The surface this nanobody covered on ThiS, a small bacterial sulfur carrier protein, ran across exposed strands and their neighboring loops into the glycine-rich tail. The structures and binding outcomes described here all came from computation, and none was measured in a laboratory.

The target sequence: MTIKVNGKDILIEKAVTVKELLEIQKVEMPDYVTVQINDEILDKGDFETLTVKEGDVVEFLYFMGGGAL

The starting nanobody: QVQLQESGGGLVQAGGSLRLSCATSTHSSSKYIMAWFRQAPGKEREFVAVLILANGLSDYANSVKNRFTISRDNAKNTVYLQMNSLKPEDTAVYYCAAKRRIRDAFRPESYSNWGQGTQVTVSS

Folding the sequences together gives this model.
């Protein structure tokens, strides 16, 4: 299946949870990441149970620092 | 559309503390990013603090880091701004705001849901 992660198309062989996707994508500091799927912020409690679907748009986001940005 | 109401503003001496509250109209607040902005006379509305309710992550303007803390109660219908070590330059109308996406969370223009504001005056 194909999903989009941070604007790039990613081919995955099997359905994976959001937690597994964070591992596959080698996301740094996963305790500090905010996950959006299809423009909705995902509750952190759903990372271990929600599986990505064909065509999902996933964004891994961090704050860009203090209010100077 | 979520409705927001600030409270807790007032007059305080420099070095003092004050806690602002932002009551929300919805039980399903986990989908919102909550922020505080402030506006002094003759200045543009500026970012103060933000809290992502879904994961508890927060960030602050450099001018208030280590003095202000954004938090929420266990019922999750109220967001707080604890303001310590207040300075005269903190004098402003403080606004609570909410949105559903993290993009541009520091920009007041990206928020469509605002409270009425609460005045904070810090005397020297």

Residues are numbered sequentially along each chain, without an antibody numbering scheme. Each variant was made from the running best and compared with it, beginning with the starting design.

The first replacement was I33L in the binder's CDR1, where isoleucine rested against target I41. According to the prediction, this variant bound about as well as the running best. Leucine only grazed I41, which suggested that a close fit here mattered little. The starting design stayed in place.

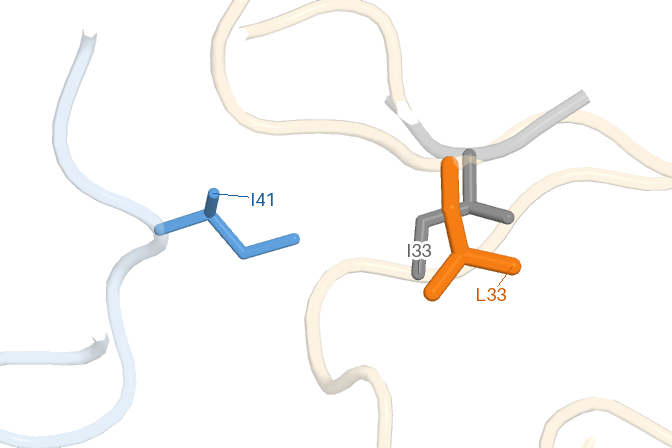
I33L beside target I41, with the old side chain in gray, the new one in orange and target residues in blue. Only one of the repeated predictions is pictured each time, with dashes for its possible hydrogen bonds; the text counts only contacts that most of the models share.

In CDR2, I52E replaced an isoleucine that lay against target T34 and F63. For this variant, predicted binding deteriorated. No reliable bound arrangement emerged, and the replacement was dropped. A likely reason was that glutamate brought a charge to a largely nonpolar spot, where it would shed water with little in return.

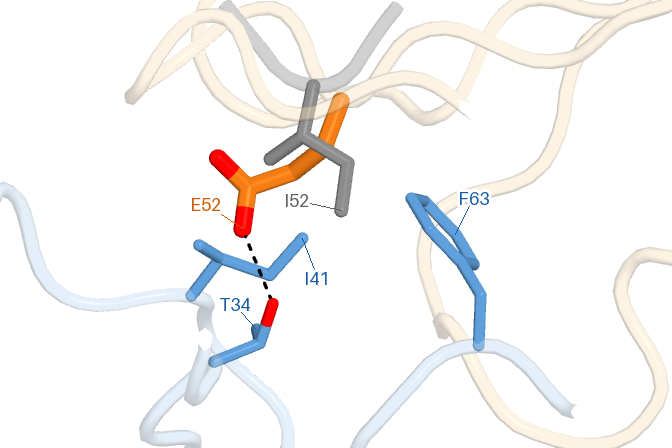
I52E with target T34, I41 and F63.

N55L, also in CDR2, removed an asparagine that hydrogen-bonded to target T34 and touched K44. Once it was introduced, the modelled interaction remained about as strong. The binder shifted, bringing leucine against target I41. Contacts with target K44, Y32 and D39 gave way to new ones with F63 and the backbones of M64 and Q36. The gains apparently offset the losses, and N55 was retained.

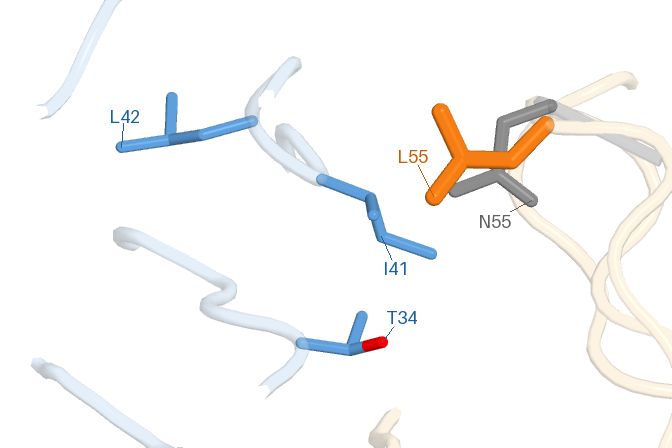
N55L with target T34, I41 and L42, the old binder laid onto the new pose.

The next variant combined R101T and F106Y in CDR3. The arginine had leaned on target D39, and the phenylalanine on F63 and G65. With both replacements present, the binder's hold was predicted to tighten, making this the running best. T101 hydrogen-bonded to target Q36, and Y106 to the backbone of M64. Binder N62 also reached target G66, while binder I33 left I41. The new hydroxyl groups may have helped, but neither replacement could be credited alone.

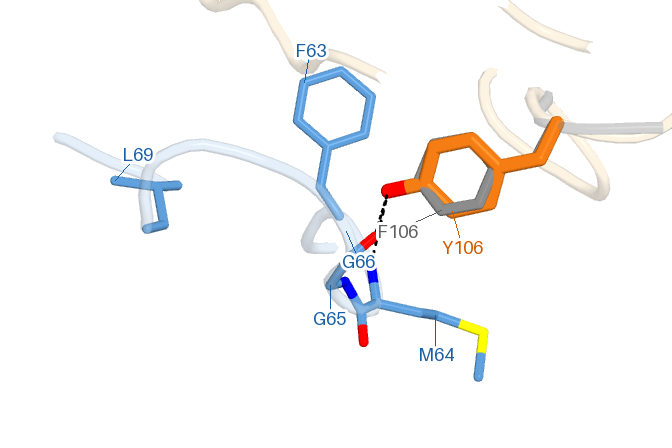
F106Y with target F63, M64, G65, G66 and L69.

A54N in CDR2 came together with R100K in CDR3. The alanine shared a backbone-to-backbone hydrogen bond with target K44, and in the running best the arginine formed a salt bridge with target E40. Their computed effect was to weaken binding, so neither was kept. N54 bonded instead to the backbone of target L42 and touched D43, while K100 only brushed D39 and I41. Losing either original interaction could have been responsible.

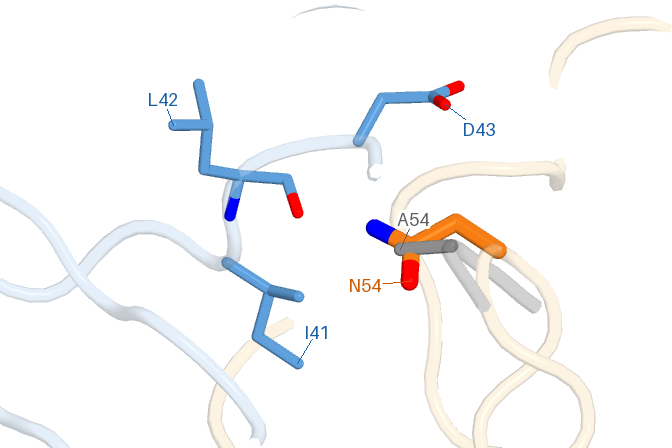
A54N with target I41, L42 and D43.

I102F changed a CDR3 isoleucine that nestled against target T34, L61 and F63 and made a backbone hydrogen bond to Q36. The prediction placed this variant above the running best, and it was carried forward. Phenylalanine preserved those contacts and added target Y62, while binder I33 and I52 settled against target I41. The larger ring probably filled this hydrophobic patch more completely. The gain came despite the loss of the binder's R100 salt bridge, T101 hydrogen bond and N62 contact.

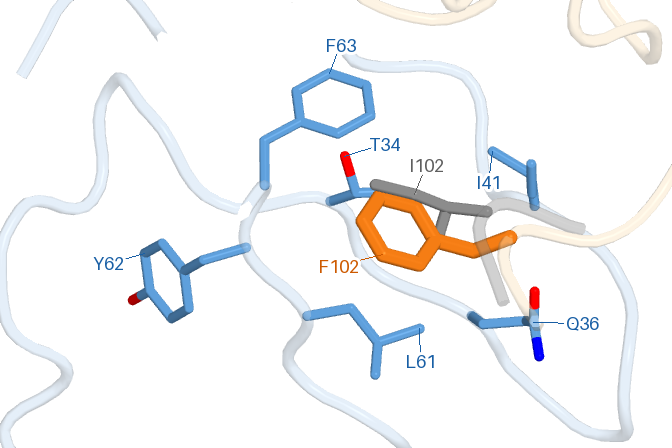
I102F with target T34, Q36, I41, L61, Y62 and F63.

V50T altered a CDR2 valine that sat against target F63. According to the prediction, the variant bound less well than the running best. Threonine still touched F63, but binder Y106 no longer did. Since threonine is close to valine in shape, the likely cost lay in putting a hydroxyl where a methyl had faced the aromatic ring. Valine stayed.

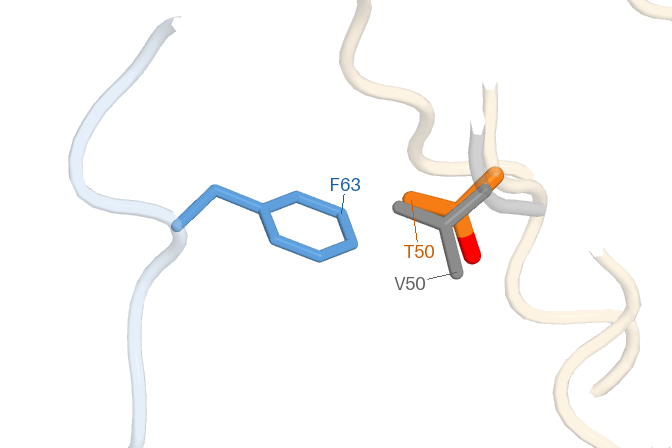
V50T beside target F63.

N55L was then paired with L57K in CDR2. The asparagine bonded to target T34 and touched K44, while the leucine lay against Y32. For this pair, predicted binding deteriorated sharply, and both were discarded. The modelling found no convincing pose. N55L alone had been tolerated in the starting design, which cast suspicion on the charged lysine beside an aromatic surface, although L57K was never tested alone.

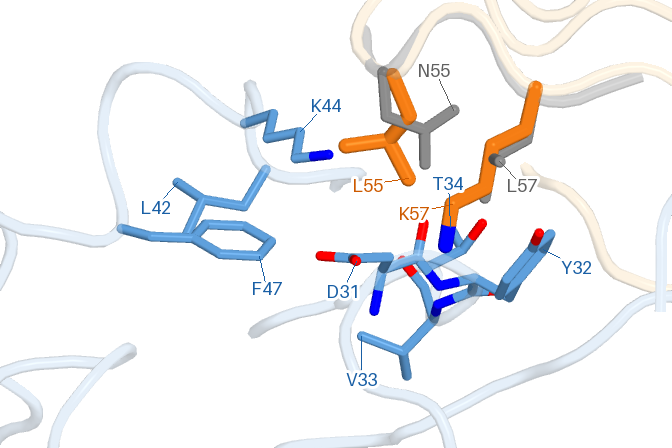
N55L and L57K near target Y32, T34 and K44, the variant laid onto the earlier design's pose.

Another variant joined S29L in CDR1 to F102I in CDR3. The serine had no lasting target contact, while the phenylalanine covered target T34, L61, Y62 and F63. Once these were introduced, the modelled interaction weakened, and the running best stood. L29 found no steady partner, and I102 fell short of Y62. Binder T101 regained its bond to target Q36, but binder I33 and Y106 lost target I41 and F63, respectively. Removing the ring was the likelier cause, given the earlier effect of I102F alone.

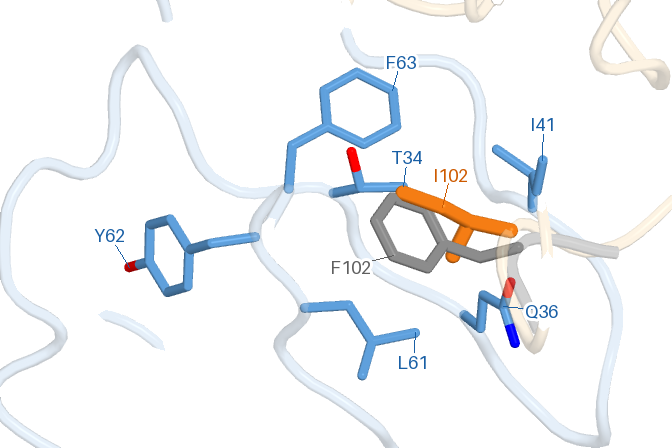
F102I with target T34, Q36, I41, L61, Y62 and F63.

D104G and S112D changed two CDR3 residues that made no consistent contact with the target. With both present, the binder's hold was expected to tighten, and this became the running best. Neither new residue engaged the target steadily, though binder L57 now met target F63 and binder T101 met D39. Glycine might have let the loop settle differently, but the contacts did not reveal the cause or which replacement mattered.

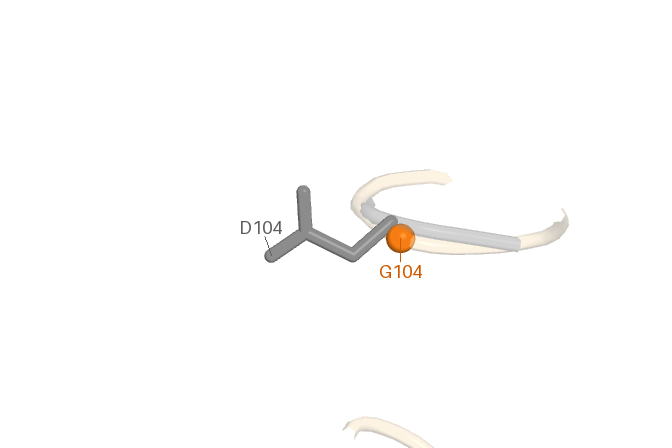
D104G, with no target residue close enough to be drawn.

S28T added a methyl group to a CDR1 serine that had no regular partner on the target. Its computed effect was to leave binding essentially as it was, and it was not adopted. Threonine likewise stayed clear of the target. Binder L57 lost target F63 and binder T101 lost D39, hinting that those contacts were dispensable.

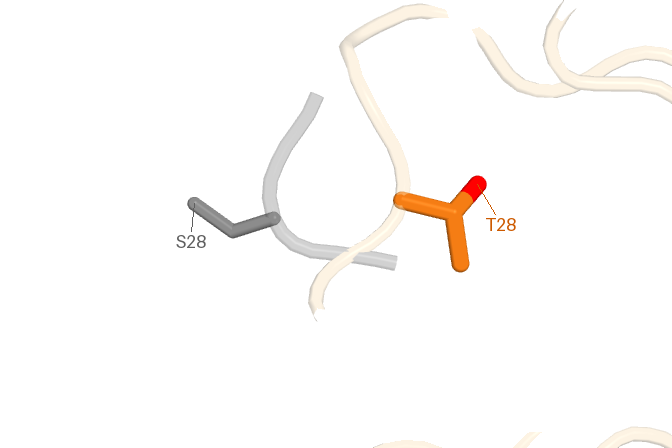
S28T, with no target residue near enough to be shown.

L57V and D59P were made together in CDR2. The leucine touched target Y32 and F63, and the aspartate lay against F63 and G65, hydrogen-bonding to the G65 backbone. The prediction placed the pair far below the running best, so it was set aside. No dependable complex was found. Valine has a shorter reach, and proline both removes the carboxylate and constrains the backbone, so either could have disrupted the fit.

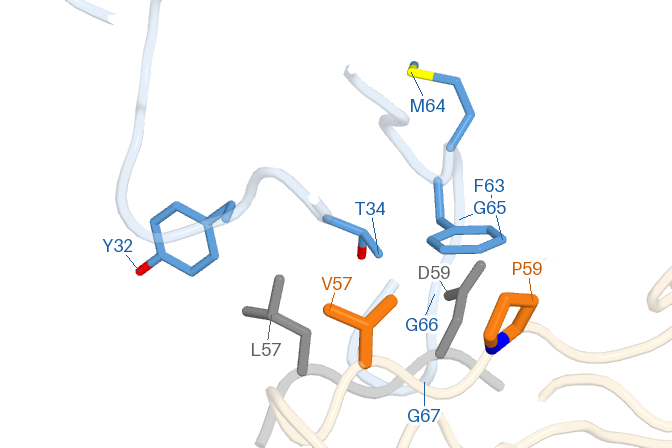
L57V and D59P near target Y32, F63 and G65.

The next pair was I52Y in CDR2 and Y106I in CDR3. The isoleucine contacted target T34, I41 and F63, while the tyrosine met F63, G67 and L69 and bonded to the M64 backbone. According to the prediction, this variant bound much worse than the running best, and it went no further. Its position on the target could not be established. Tyrosine may have crowded position 52, or isoleucine may have been a poor substitute for the flat ring at 106.

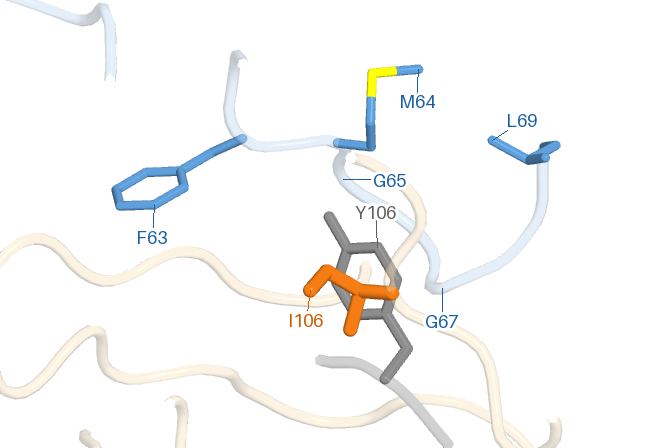
Y106I with target F63, M64, G65, G67 and L69.

Y106F removed only the hydroxyl from that same tyrosine, which lay along the target's tail and bonded to the M64 backbone. For this variant, predicted binding was about unchanged, and tyrosine was retained. Phenylalanine touched target F63, A68 and L69, and binder F102 also reached A68. The M64 bond disappeared, as did binder D59's contacts with target G65 and binder L57's with F63. The ring therefore seemed to matter more than its hydroxyl.

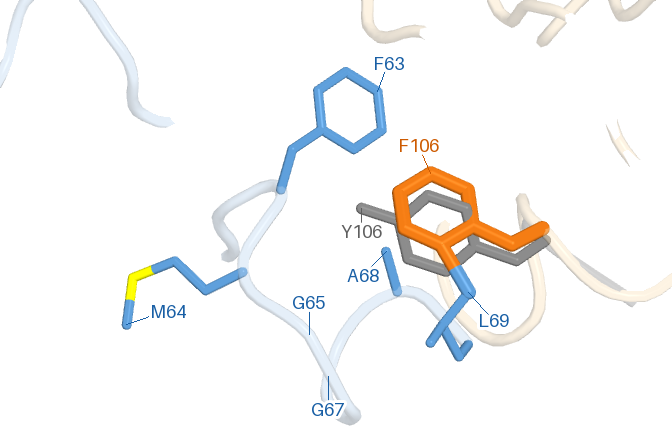
Y106F with target F63, M64, G67, A68 and L69.

A54Y in CDR2 was combined with F102I in CDR3. The alanine's backbone bonded to that of target K44, and the phenylalanine spanned T34, L61, Y62 and F63. Once both were introduced, the modelled interaction weakened greatly, and neither was kept. No credible pose remained. Earlier designs with I102 had still docked, so a bulky tyrosine at a close backbone contact plausibly added to the damage.

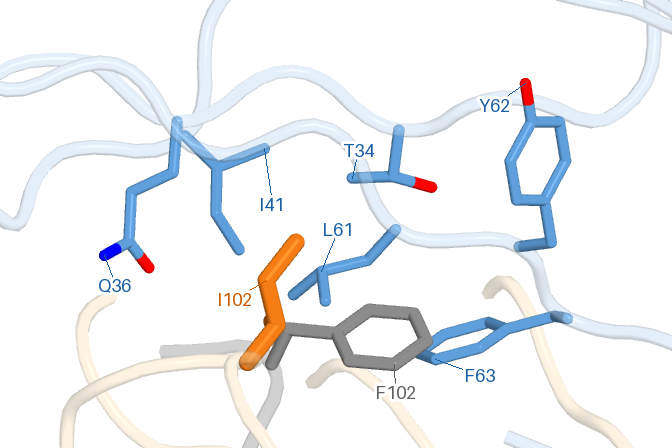
F102I with target T34, Q36, L61, Y62 and F63.

D59Y replaced the CDR2 aspartate that touched target F63 and hydrogen-bonded to the G65 backbone. With it present, the binder's hold was predicted to loosen considerably, so aspartate stayed. Tyrosine contacted target F63 and G67 but made no bond to G65, while binder L57 lost target F63 and binder T101 lost D39. The G65 bond had also vanished with Y106F at no apparent cost, so the ring's bulk or the missing charge may have mattered more.

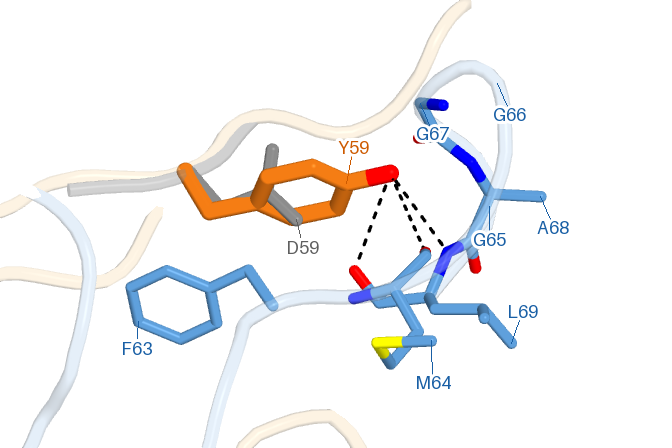
D59Y with target F63, G65, G66 and G67.

T101V swapped the hydroxyl for a methyl on the CDR3 threonine resting against target D39. Its computed effect was to leave binding much the same, and threonine remained. Valine only skimmed target Q36 and D39, suggesting that this position did not depend on a polar group.

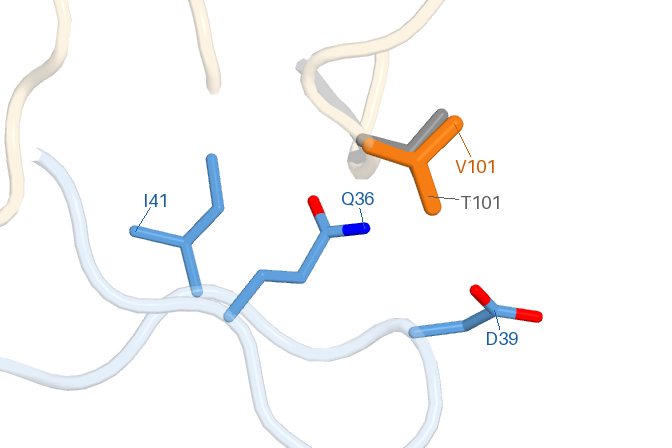
T101V with target Q36, D39 and I41.

The best design overall carried R101T, I102F, D104G, F106Y and S112D. It was predicted to bind far better than the starting nanobody, with moderate confidence in the modelled interface.

Its sequence: QVQLQESGGGLVQAGGSLRLSCATSTHSSSKYIMAWFRQAPGKEREFVAVLILANGLSDYANSVKNRFTISRDNAKNTVYLQMNSLKPEDTAVYYCAAKRTFRGAYRPESYDNWGQGTQVTVSS

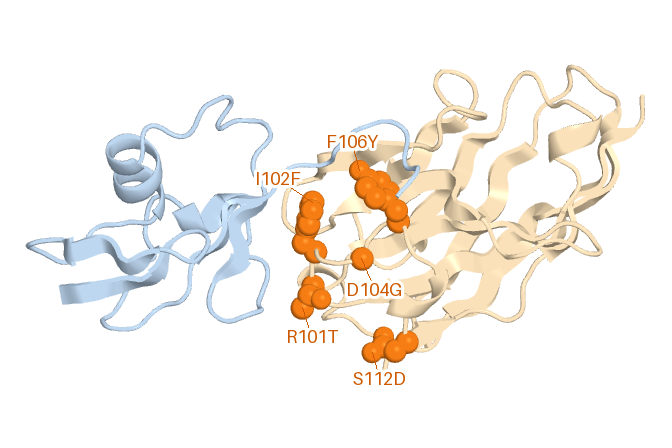
The final complex, with the target in pale blue, the binder in pale orange and side chains that differ from the start as orange spheres.

For this target, the predictions favored a nonpolar cluster around target F63, extending to T34, I41, L61 and Y62. On the binder, that meant valine at 50, isoleucine at 52 and, most clearly, phenylalanine at 102. Leucine at 57 covered target Y32, and an aromatic ring at 106, either tyrosine or phenylalanine, lay along the tail. Around this cluster, the favored design kept a small alanine at 54 against the target's K44 backbone and an aspartate at 59 beside target G65. Binder positions 33, 55 and 101 tolerated the aliphatic alternatives tried singly, while G104 and D112 were favored as a pair without steadily touching the target.

The predictions argued against polarity at binder position 50, a negative charge at 52 and tyrosine at 59. Less certainly, because these came in pairs, they discouraged larger residues at 54, tyrosine at 52, lysine or valine at 57, proline at 59 and the loss of the ring at 106.